Side-chain swaps in a nanobody designed against ISCU

The starting design is a 115-residue nanobody that sits across a set of strands on the iron-sulfur cluster assembly enzyme ISCU. The structures and binding outcomes described here are all predictions, with no measured affinities behind them.

Target sequence: MAAAGAGRLRRAASALLLRSPRLPARELSAPARLYHKKVVDHYENPRNVGSLDKTSKNVGTGLVGAPACGDVMKLQIQVDEKGKIVDARFKTFGCGSAIASSSLATEWVKGKTVEEALTIKNTDIAKELCLPPVKLHCSMLAEDAIKAALADYKLKQEAKKDEPEKQ

Starting nanobody: QVQLVESGGALVQPGGSLRLSCAASGFTIINGYLRWYRQAPGKEREWVAGMNSLTDYRSYEDSVKGRFTISRDDARNTVYLQMNSLKPEDTAVYYCNVFDESLYWGQGTQVTVSS

Predicted complex (target, then binder):
Amino acid sequence: MAAAGAGRLRRAASALLLRSPRLPARELSAPARLYHKKVVDHYENPRNVGSLDKTSKNVGTGLVGAPACGDVMKLQIQVDEKGKIVDARFKTFGCGSAIASSSLATEWVKGKTVEEALTIKNTDIAKELCLPPVKLHCSMLAEDAIKAALADYKLKQEAKKDEPEKQ
Amino acid sequence: QVQLVESGGALVQPGGSLRLSCAASGFTIINGYLRWYRQAPGKEREWVAGMNSLTDYRSYEDSVKGRFTISRDDARNTVYLQMNSLKPEDTAVYYCNVFDESLYWGQGTQVTVSS
Repeated sequence: MAAAGAGRLRRAASALLLRSPRLPARELSAPARLYHKKVVDHYENPRNVGSLDKTSKNVGTGLVGAPACGDVMKLQIQVDEKGKIVDARFKTFGCGSAIASSSLATEWVKGKTVEEALTIKNTDIAKELCLPPVKLHCSMLAEDAIKAALADYKLKQEAKKDEPEKQ
Repeated sequence: QVQLVESGGALVQPGGSLRLSCAASGFTIINGYLRWYRQAPGKEREWVAGMNSLTDYRSYEDSVKGRFTISRDDARNTVYLQMNSLKPEDTAVYYCNVFDESLYWGQGTQVTVSS
């Protein structure tokens, strides 16, 4: 596995001394055309930014990172007693495609059951956002974040079943 | 004050070992995604190792796999990189990176592997 990959975006961060700023080229017409308008919308108007209480037994937390490009995502879901995802939040540091993929992922999981959310695939995310081939790893990271959050939630439900029964 | 401070960088002969430390203050690492990067002169910064503190999953760049180990000490709020069987190509400034609610970088520590 070679490090650094497409790291220009993350590396703008040459974060030795710097805040890790976004790619400056965003203001150019060509950069805007390189991102589909749906990516731009999610980047500029991200849905569900924030955090949930990770210690709650009804909250699942997915924390994932992409070794090659430096993207990191946290995606959290809150599940009600019927197994439905009633809230989802994310924090992502990465390129516009990574932010858009996490934003979309939170939007798509809300209202679904845990089982339904497991069926969301990176290819569905990539198709919806019209991601170019070099950005497909962003949709994969988002799928991984969803699966990690659901796995964390399921482990917490197993612990709740082990608590003493009250009869 | 939130900060990450690396230490342990040194001059070492090929085949030697070093342990790098990255002490966090102002936040706890137990919920973070922990990473080590390195940058050799004239080259781009590259990822070396990562650790998901929530799952204990660890991953490594191929050229260091089997030689380097990322770990943590929750009581000291510190991330480590144990580097064994060091080679001249491991010469670089090593940076600690932690993602929690925000993304934090250290200032770097120099490792030089040379006869």

Numbering is sequential along each chain and follows no antibody scheme. On the target's strands, the nanobody's Tyr33 lies over Leu63, Val64 and Gly65, and its Phe99 rests among Leu63, Val72, Met73, Lys74 and Phe93. Its Asn52 and Arg35 hydrogen-bond to the backbone of target Leu63 and Gly70, respectively. Its Glu101 hydrogen-bonds to target Ser51 and forms salt bridges with Lys74 and Lys91. Framework Trp47 meets Pro67 in a target helix.

Each design is compared with the parent sequence, meaning the most favorable one found up to that point.

(1) Tyrosines in place of Asn52 and Leu54, both in CDR2, are predicted to impair binding severely. In the parent, Asn52 bonds to the backbone of target Leu63 while Leu54 leans against the same residue. The new design cannot be placed reliably. Two bulky rings may crowd this site, but their effects cannot be separated.

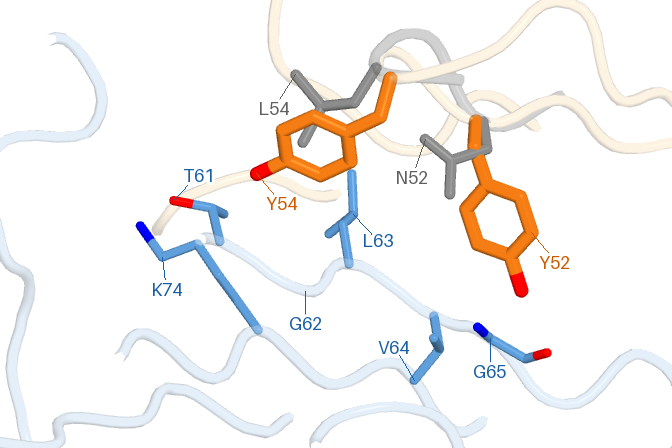
Tyrosines in place of Asn52 and Leu54, overlaid on the parent's pose near target Leu63, Val64 and Gly65, with old side chains gray, new ones orange and target residues blue. Dashes in these pictures mark polar contacts in a single prediction; the text goes by what most predictions agree on, which may be fewer bonds.

(2) Tyrosine in place of Leu103 in CDR3 brings a large predicted loss of binding. The leucine makes a nonpolar contact with target Phe93, and the tyrosine design yields no dependable model of the complex. A longer, rigid side chain with a polar tip probably fits this spot poorly.

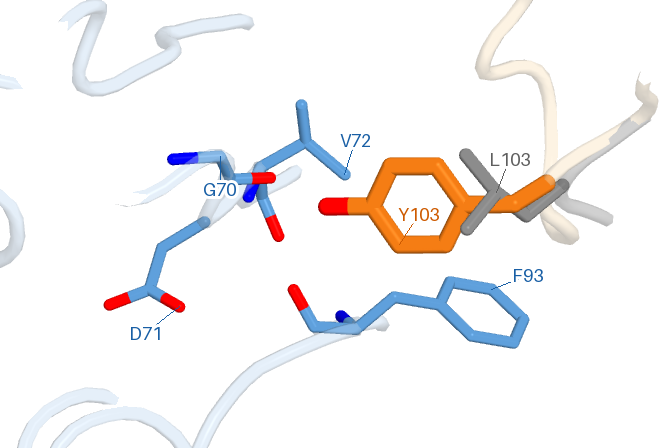
Tyrosine in place of Leu103, overlaid on the parent's pose beside target Val72 and Phe93.

(3) Glutamine in place of Ser59 in CDR2, with aspartate in place of Glu101 in CDR3, is predicted to improve binding. Gln59 just reaches target Pro67, where serine had no stable contact. Asp101 keeps the links to target Ser51 and Lys74 and exchanges the Lys91 salt bridge for a backbone hydrogen bond. As the nanobody resettles, its Asp100 also pairs with Lys74 and its Tyr33 leaves Val64. The shorter acid may suit this lysine-rich patch, though either swap could supply the gain. Both are carried forward.

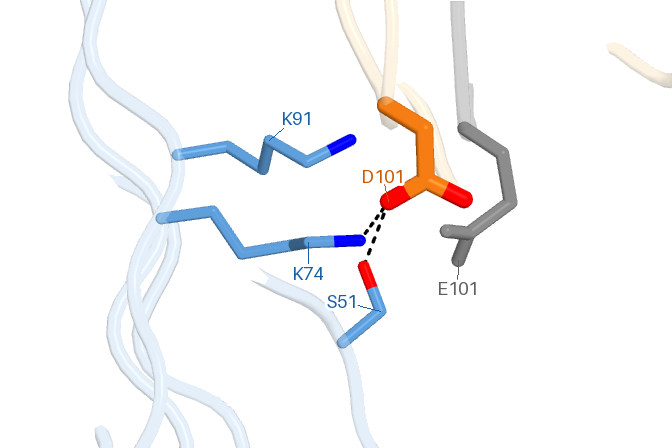
Aspartate in place of Glu101, with target Ser51, Lys74 and Lys91.

(4) Predicted binding improves again with aspartate in place of Asn31 in CDR1 and glutamate in place of Tyr57 in CDR2. Asn31 lay against Lys54 in a target loop and made a backbone hydrogen bond to it. In a shifted pose, Asp31 stays against that lysine and forms a salt bridge instead. Binder position 57 has no lasting contact before or after, so the charge pair is the likelier explanation, although it is not tested alone. Both swaps join the parent sequence.

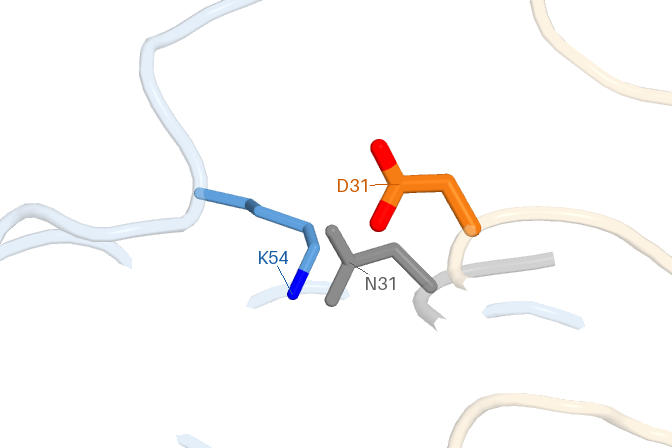
Aspartate in place of Asn31, next to target Lys54.

(5) Alanine in place of Gly32 in CDR1 and serine in place of Asp100 in CDR3 are together predicted to impair binding. Old and new residues alike only graze the target, position 32 at Leu63 and position 100 at Lys74. However, the nanobody moves and its Asp101 loses the hydrogen bond to target Ser51. That loss, or the removal of negative charge near a lysine, may account for the decline.

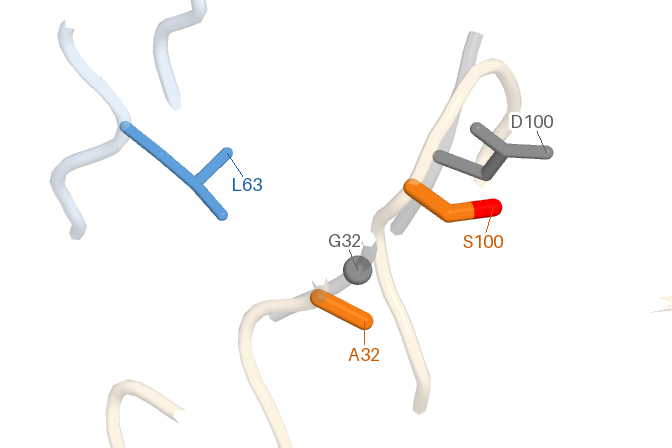
Serine in place of Asp100 and alanine in place of Gly32, with target Leu63.

(6) With glutamate in place of Asp31 and isoleucine in place of Phe99 in CDR3, the design is predicted to impair binding sharply. The parent's Asp31 pairs with target Lys54, and its Phe99 spans the strand surface from Leu63 to Phe93. No trustworthy arrangement emerges after the swaps. Glutamate preserves the charge whereas isoleucine cannot cover the area of a ring, which makes position 99 the stronger suspect.

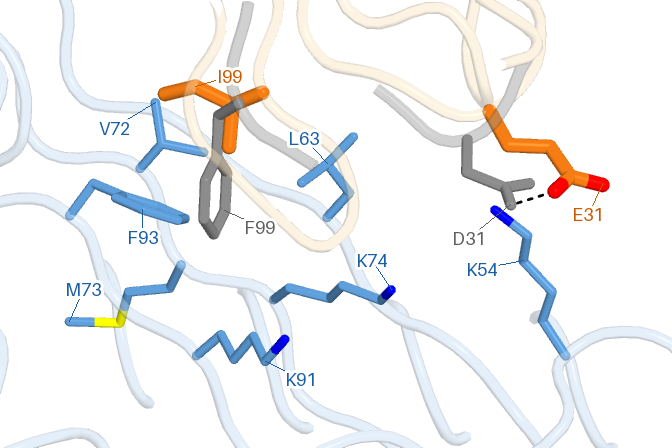
Isoleucine in place of Phe99 and glutamate in place of Asp31, with target Lys54, Leu63, Val72, Lys74 and Phe93.

(7) Valine in place of Arg35 in CDR1 is predicted to improve binding. The arginine's hydrogen bond to the backbone of target Gly70 disappears, and valine merely brushes Pro67. Yet the nanobody reseats so that its Tyr33 gains contact with target Pro67 and its Trp47 with Ala68. Removing a long, charged side chain appears to let these aromatic neighbors settle against the helix, outweighing the lost bond. This design becomes the parent sequence.

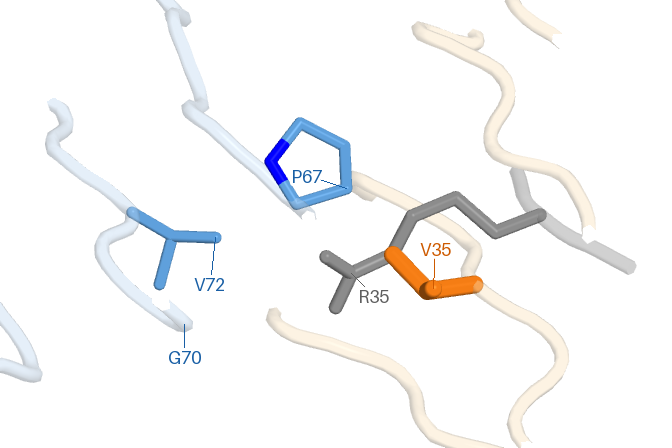
Valine in place of Arg35, near target Pro67, Gly70 and Val72.

(8) Alanine in place of Gly32, now paired with glycine in place of Ser102 in CDR3, leaves predicted binding essentially unchanged. Ala32 still skims target Leu63, and Gly102 comes lightly against Phe93, where serine had no persistent contact. The pose adjusts, adding a hydrogen bond from binder Tyr33 to the target's Gly65 backbone and a salt bridge from Asp101 to target Lys91. These bring no net benefit, and the parent is retained. The tolerance of Ala32 hints that Ser100 was the costly swap in design 5, though the parent has changed since.

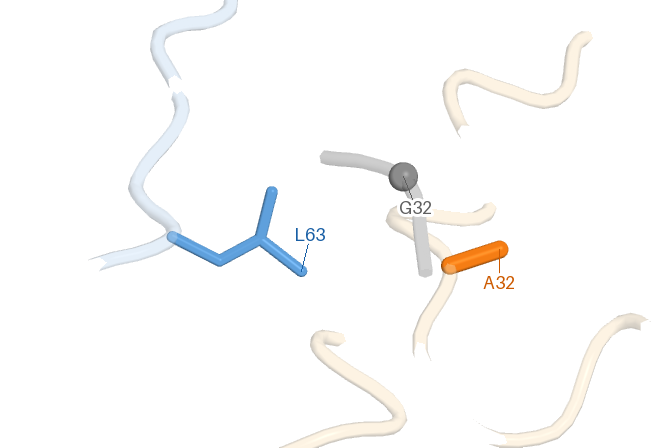
Alanine in place of Gly32, beside target Leu63.

(9) A steep fall in predicted binding follows from alanine in place of Phe99. The ring contacted target Leu63, Val72, Met73, Lys74 and Lys91, whereas the methyl group reaches only Val72 and Phe93. The nanobody slips, its Tyr33 leaving target Pro67 and its Trp47 leaving Ala68. New contacts from binder Tyr37 and Trp47 to Gly70, and from Asp100 to Lys74, do not compensate. This single swap suggests that the ring both covers the strands and sets the nanobody's position.

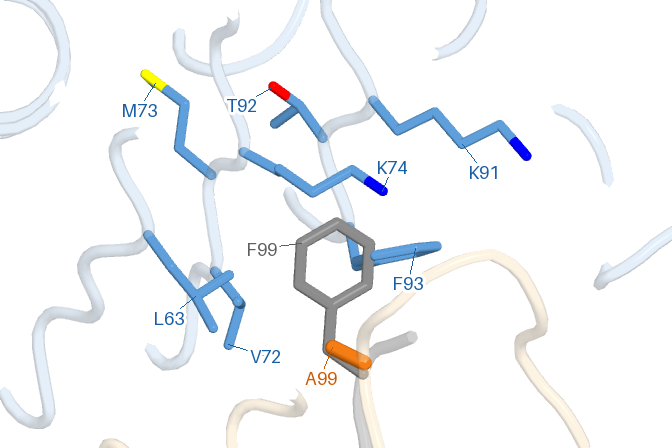
Alanine in place of Phe99, with target Leu63, Val72, Met73, Lys74, Lys91 and Phe93.

(10) On its own, glycine in place of Ser102 makes no appreciable difference to predicted binding. Gly102 again grazes target Phe93, and Asp101 again gains a salt bridge to target Lys91. The serine side chain seems dispensable and the extra charge pair of little net value, so the swap is not kept.

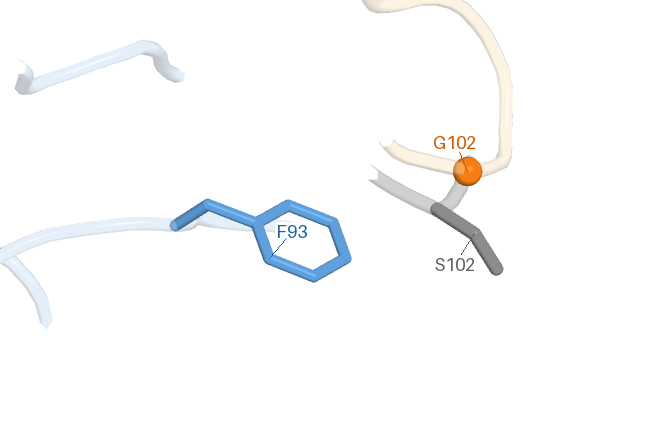
Glycine in place of Ser102, near target Phe93.

(11) Leucine in place of Phe99, with glutamate in place of Asp101, is predicted to impair binding greatly. Leu99 holds target Val72 and Met73 but loses Leu63, Lys74 and Lys91. Glu101 keeps the hydrogen bond to target Ser51 and makes a backbone one to Lys91, but lacks the Lys74 salt bridge. In the altered pose, binder Trp47 also leaves Ala68. Both swaps may contribute, and the reduced reach of leucine echoes the alanine result.

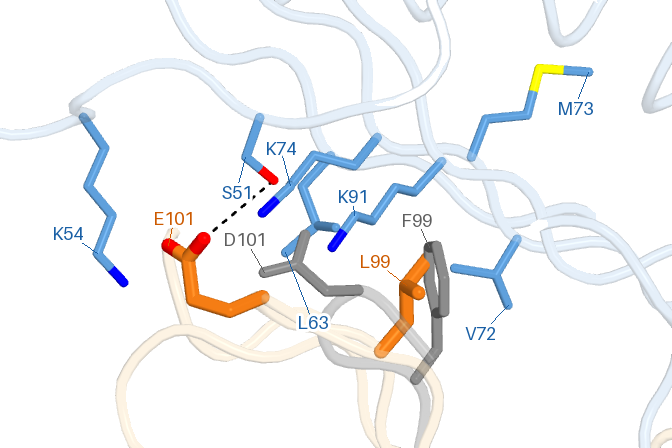
Leucine in place of Phe99 and glutamate in place of Asp101, with target Ser51, Val72, Met73, Lys74 and Lys91.

(12) Phenylalanine in place of Tyr33 in CDR1 and isoleucine in place of Leu103 are predicted to impair binding. Phe33 retains the tyrosine's contacts with target Leu63, Val64, Gly65, Pro67 and Val72, and Ile103 still meets Phe93. The visible cost lies elsewhere, as the nanobody shifts and its Phe99 parts from target Met73 and Lys74. Either the missing hydroxyl or the altered branching could be responsible.

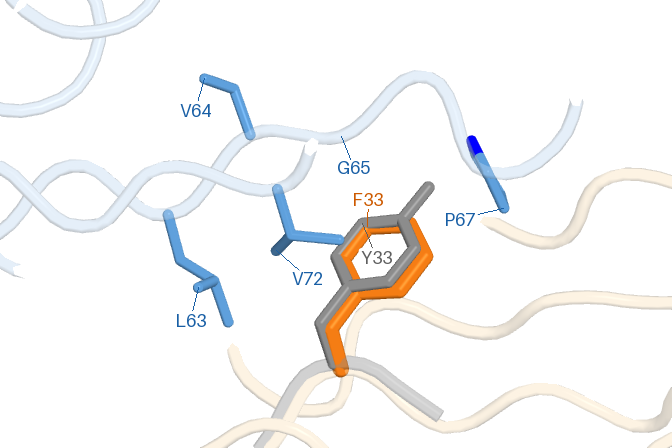
Phenylalanine in place of Tyr33, over target Leu63, Val64, Gly65, Pro67 and Val72.

(13) Aspartate in place of Ile30 in CDR1, together with serine in place of Gln59, causes a large drop in predicted binding. Gln59 rests against target Pro67 in the parent, and the shorter serine hardly reaches it. The pose changes, and binder Phe99 loses target Met73. Neither residue at position 30 engages the target consistently. These modest changes do not fully explain the drop, and Asp30 may also disturb its own loop.

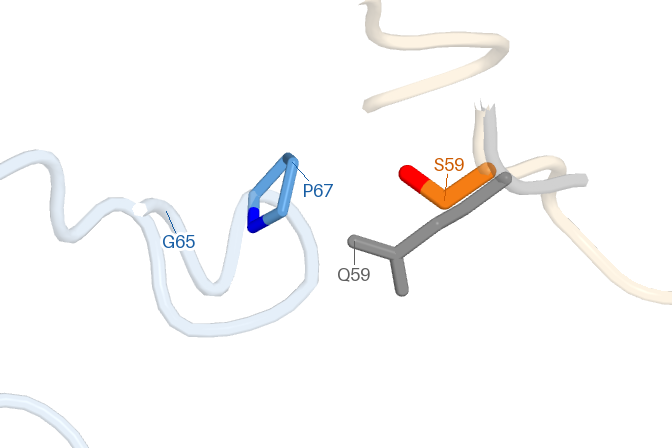
Serine in place of Gln59, near target Gly65 and Pro67.

(14) Valine in place of Asp31 and isoleucine in place of Tyr33 are predicted to impair binding heavily. The swaps remove the acid that pairs with target Lys54 and the ring that lies along Leu63 to Pro67, and the resulting complex is too uncertain to interpret. Aliphatic side chains offer neither the charge nor the flat face, so either loss could matter.

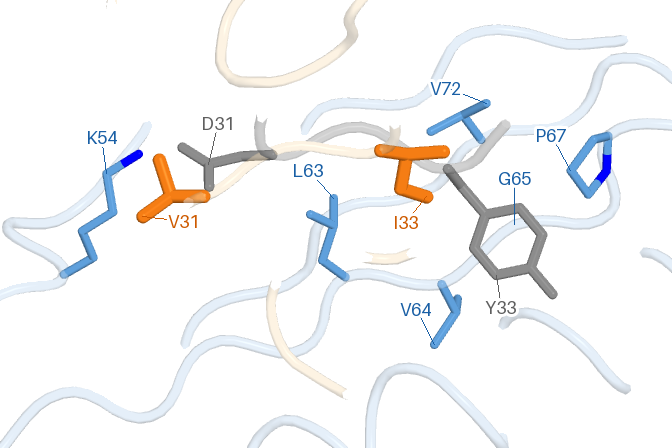
Isoleucine in place of Tyr33 and valine in place of Asp31, with target Lys54, Leu63, Gly65 and Pro67.

(15) Binding is predicted to be much weaker with glutamine in place of Phe99 and tyrosine in place of Leu103. Of the ring's partners on the target, Gln99 keeps only Val72, while Tyr103 maintains the contact with Phe93. The nanobody moves, gaining a salt bridge from its Asp100 to Lys74 but losing Trp47's contact with Ala68. A polar amide is probably a poor match for this largely nonpolar surface, and Tyr103 was already unfavorable alone in design 2.

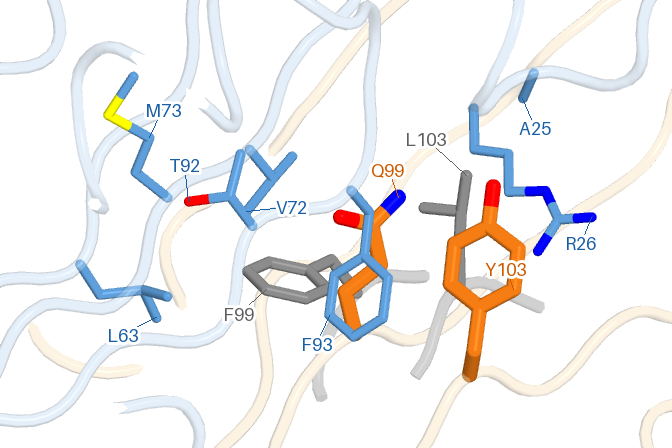
Glutamine in place of Phe99 and tyrosine in place of Leu103, with target Leu63, Val72, Met73 and Phe93.

(16) Valine in place of Tyr33, with no other swap, is predicted to impair binding profoundly. Tyrosine covers target Leu63, Val64, Gly65, Pro67 and Val72, and without it the model finds no convincing placement. Gly65 has no side chain, so a flat ring can lie close to the strand there in a way that a short, branched residue probably cannot. This agrees with the isoleucine design and with the preserved contacts of phenylalanine.

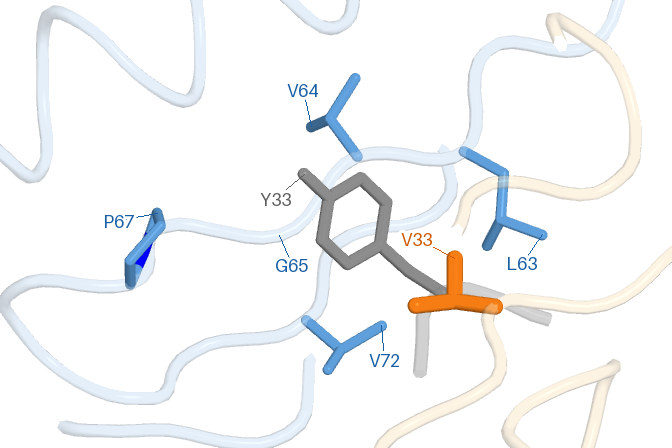
Valine in place of Tyr33, with target Leu63, Val64, Gly65, Pro67 and Val72.

(17) Glycine in place of Asn52 and serine in place of Asp101 lead to a major predicted loss of binding. In the parent, Asn52 touches target Leu63 and bonds to its backbone, while Asp101 links to Ser51 and Lys74. The new design has no well-defined binding mode. Glycine cannot supply the side-chain hydrogen bond and serine cannot form a salt bridge, but the share of each is unknown.

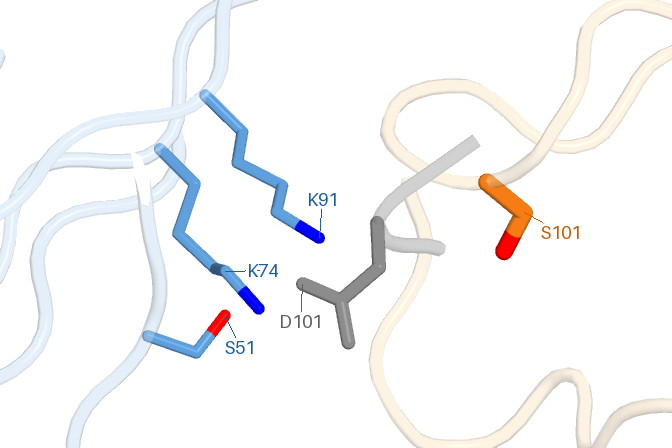
Serine in place of Asp101, overlaid on the parent's pose near target Ser51, Lys74 and Lys91.

The best sequence overall is design 7, which carries Asp31, Val35, Glu57, Gln59 and Asp101. It is predicted to bind far better than the starting design, and its interface is modelled with confidence.

Final nanobody: QVQLVESGGALVQPGGSLRLSCAASGFTIIDGYLVWYRQAPGKEREWVAGMNSLTDERQYEDSVKGRFTISRDDARNTVYLQMNSLKPEDTAVYYCNVFDDSLYWGQGTQVTVSS

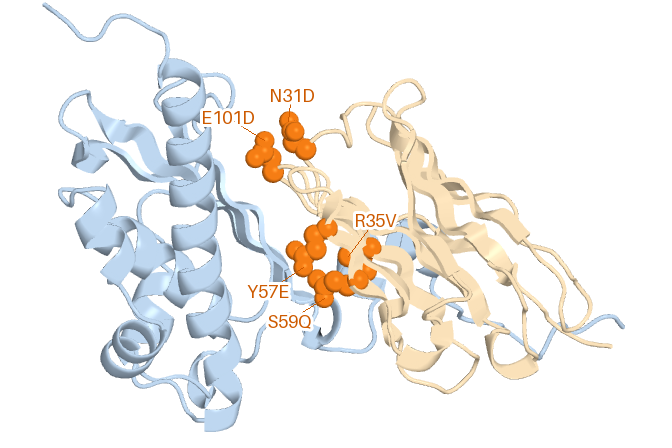
The final complex, with the target pale blue, the nanobody pale orange and the side chains that differ from the start as orange spheres.

Against ISCU, the predictions favor a binder that lays two aromatic rings on the exposed strands: tyrosine at position 33 over target Leu63 to Pro67, and phenylalanine at 99 over Leu63, Val72, Met73 and Lys74. Around them, they favor leucine at 103 against target Phe93, and a small nonpolar residue at 35 that appears to let Tyr33 and Trp47 reach target Pro67 and Ala68. The best model also has aspartates at 31 and 101 facing target Lys54 and Lys74, Asn52 and Leu54 at target Leu63, and Gln59 at Pro67, although these positions were changed only in paired swaps.

The predictions argue against non-aromatic residues at binder positions 33 and 99, tyrosine at 103, arginine at 35 and paired tyrosines at 52 and 54. Added hydrogen bonds or salt bridges are not enough in themselves, and every design that erodes the contacts of the two rings without a gain nearby loses predicted binding.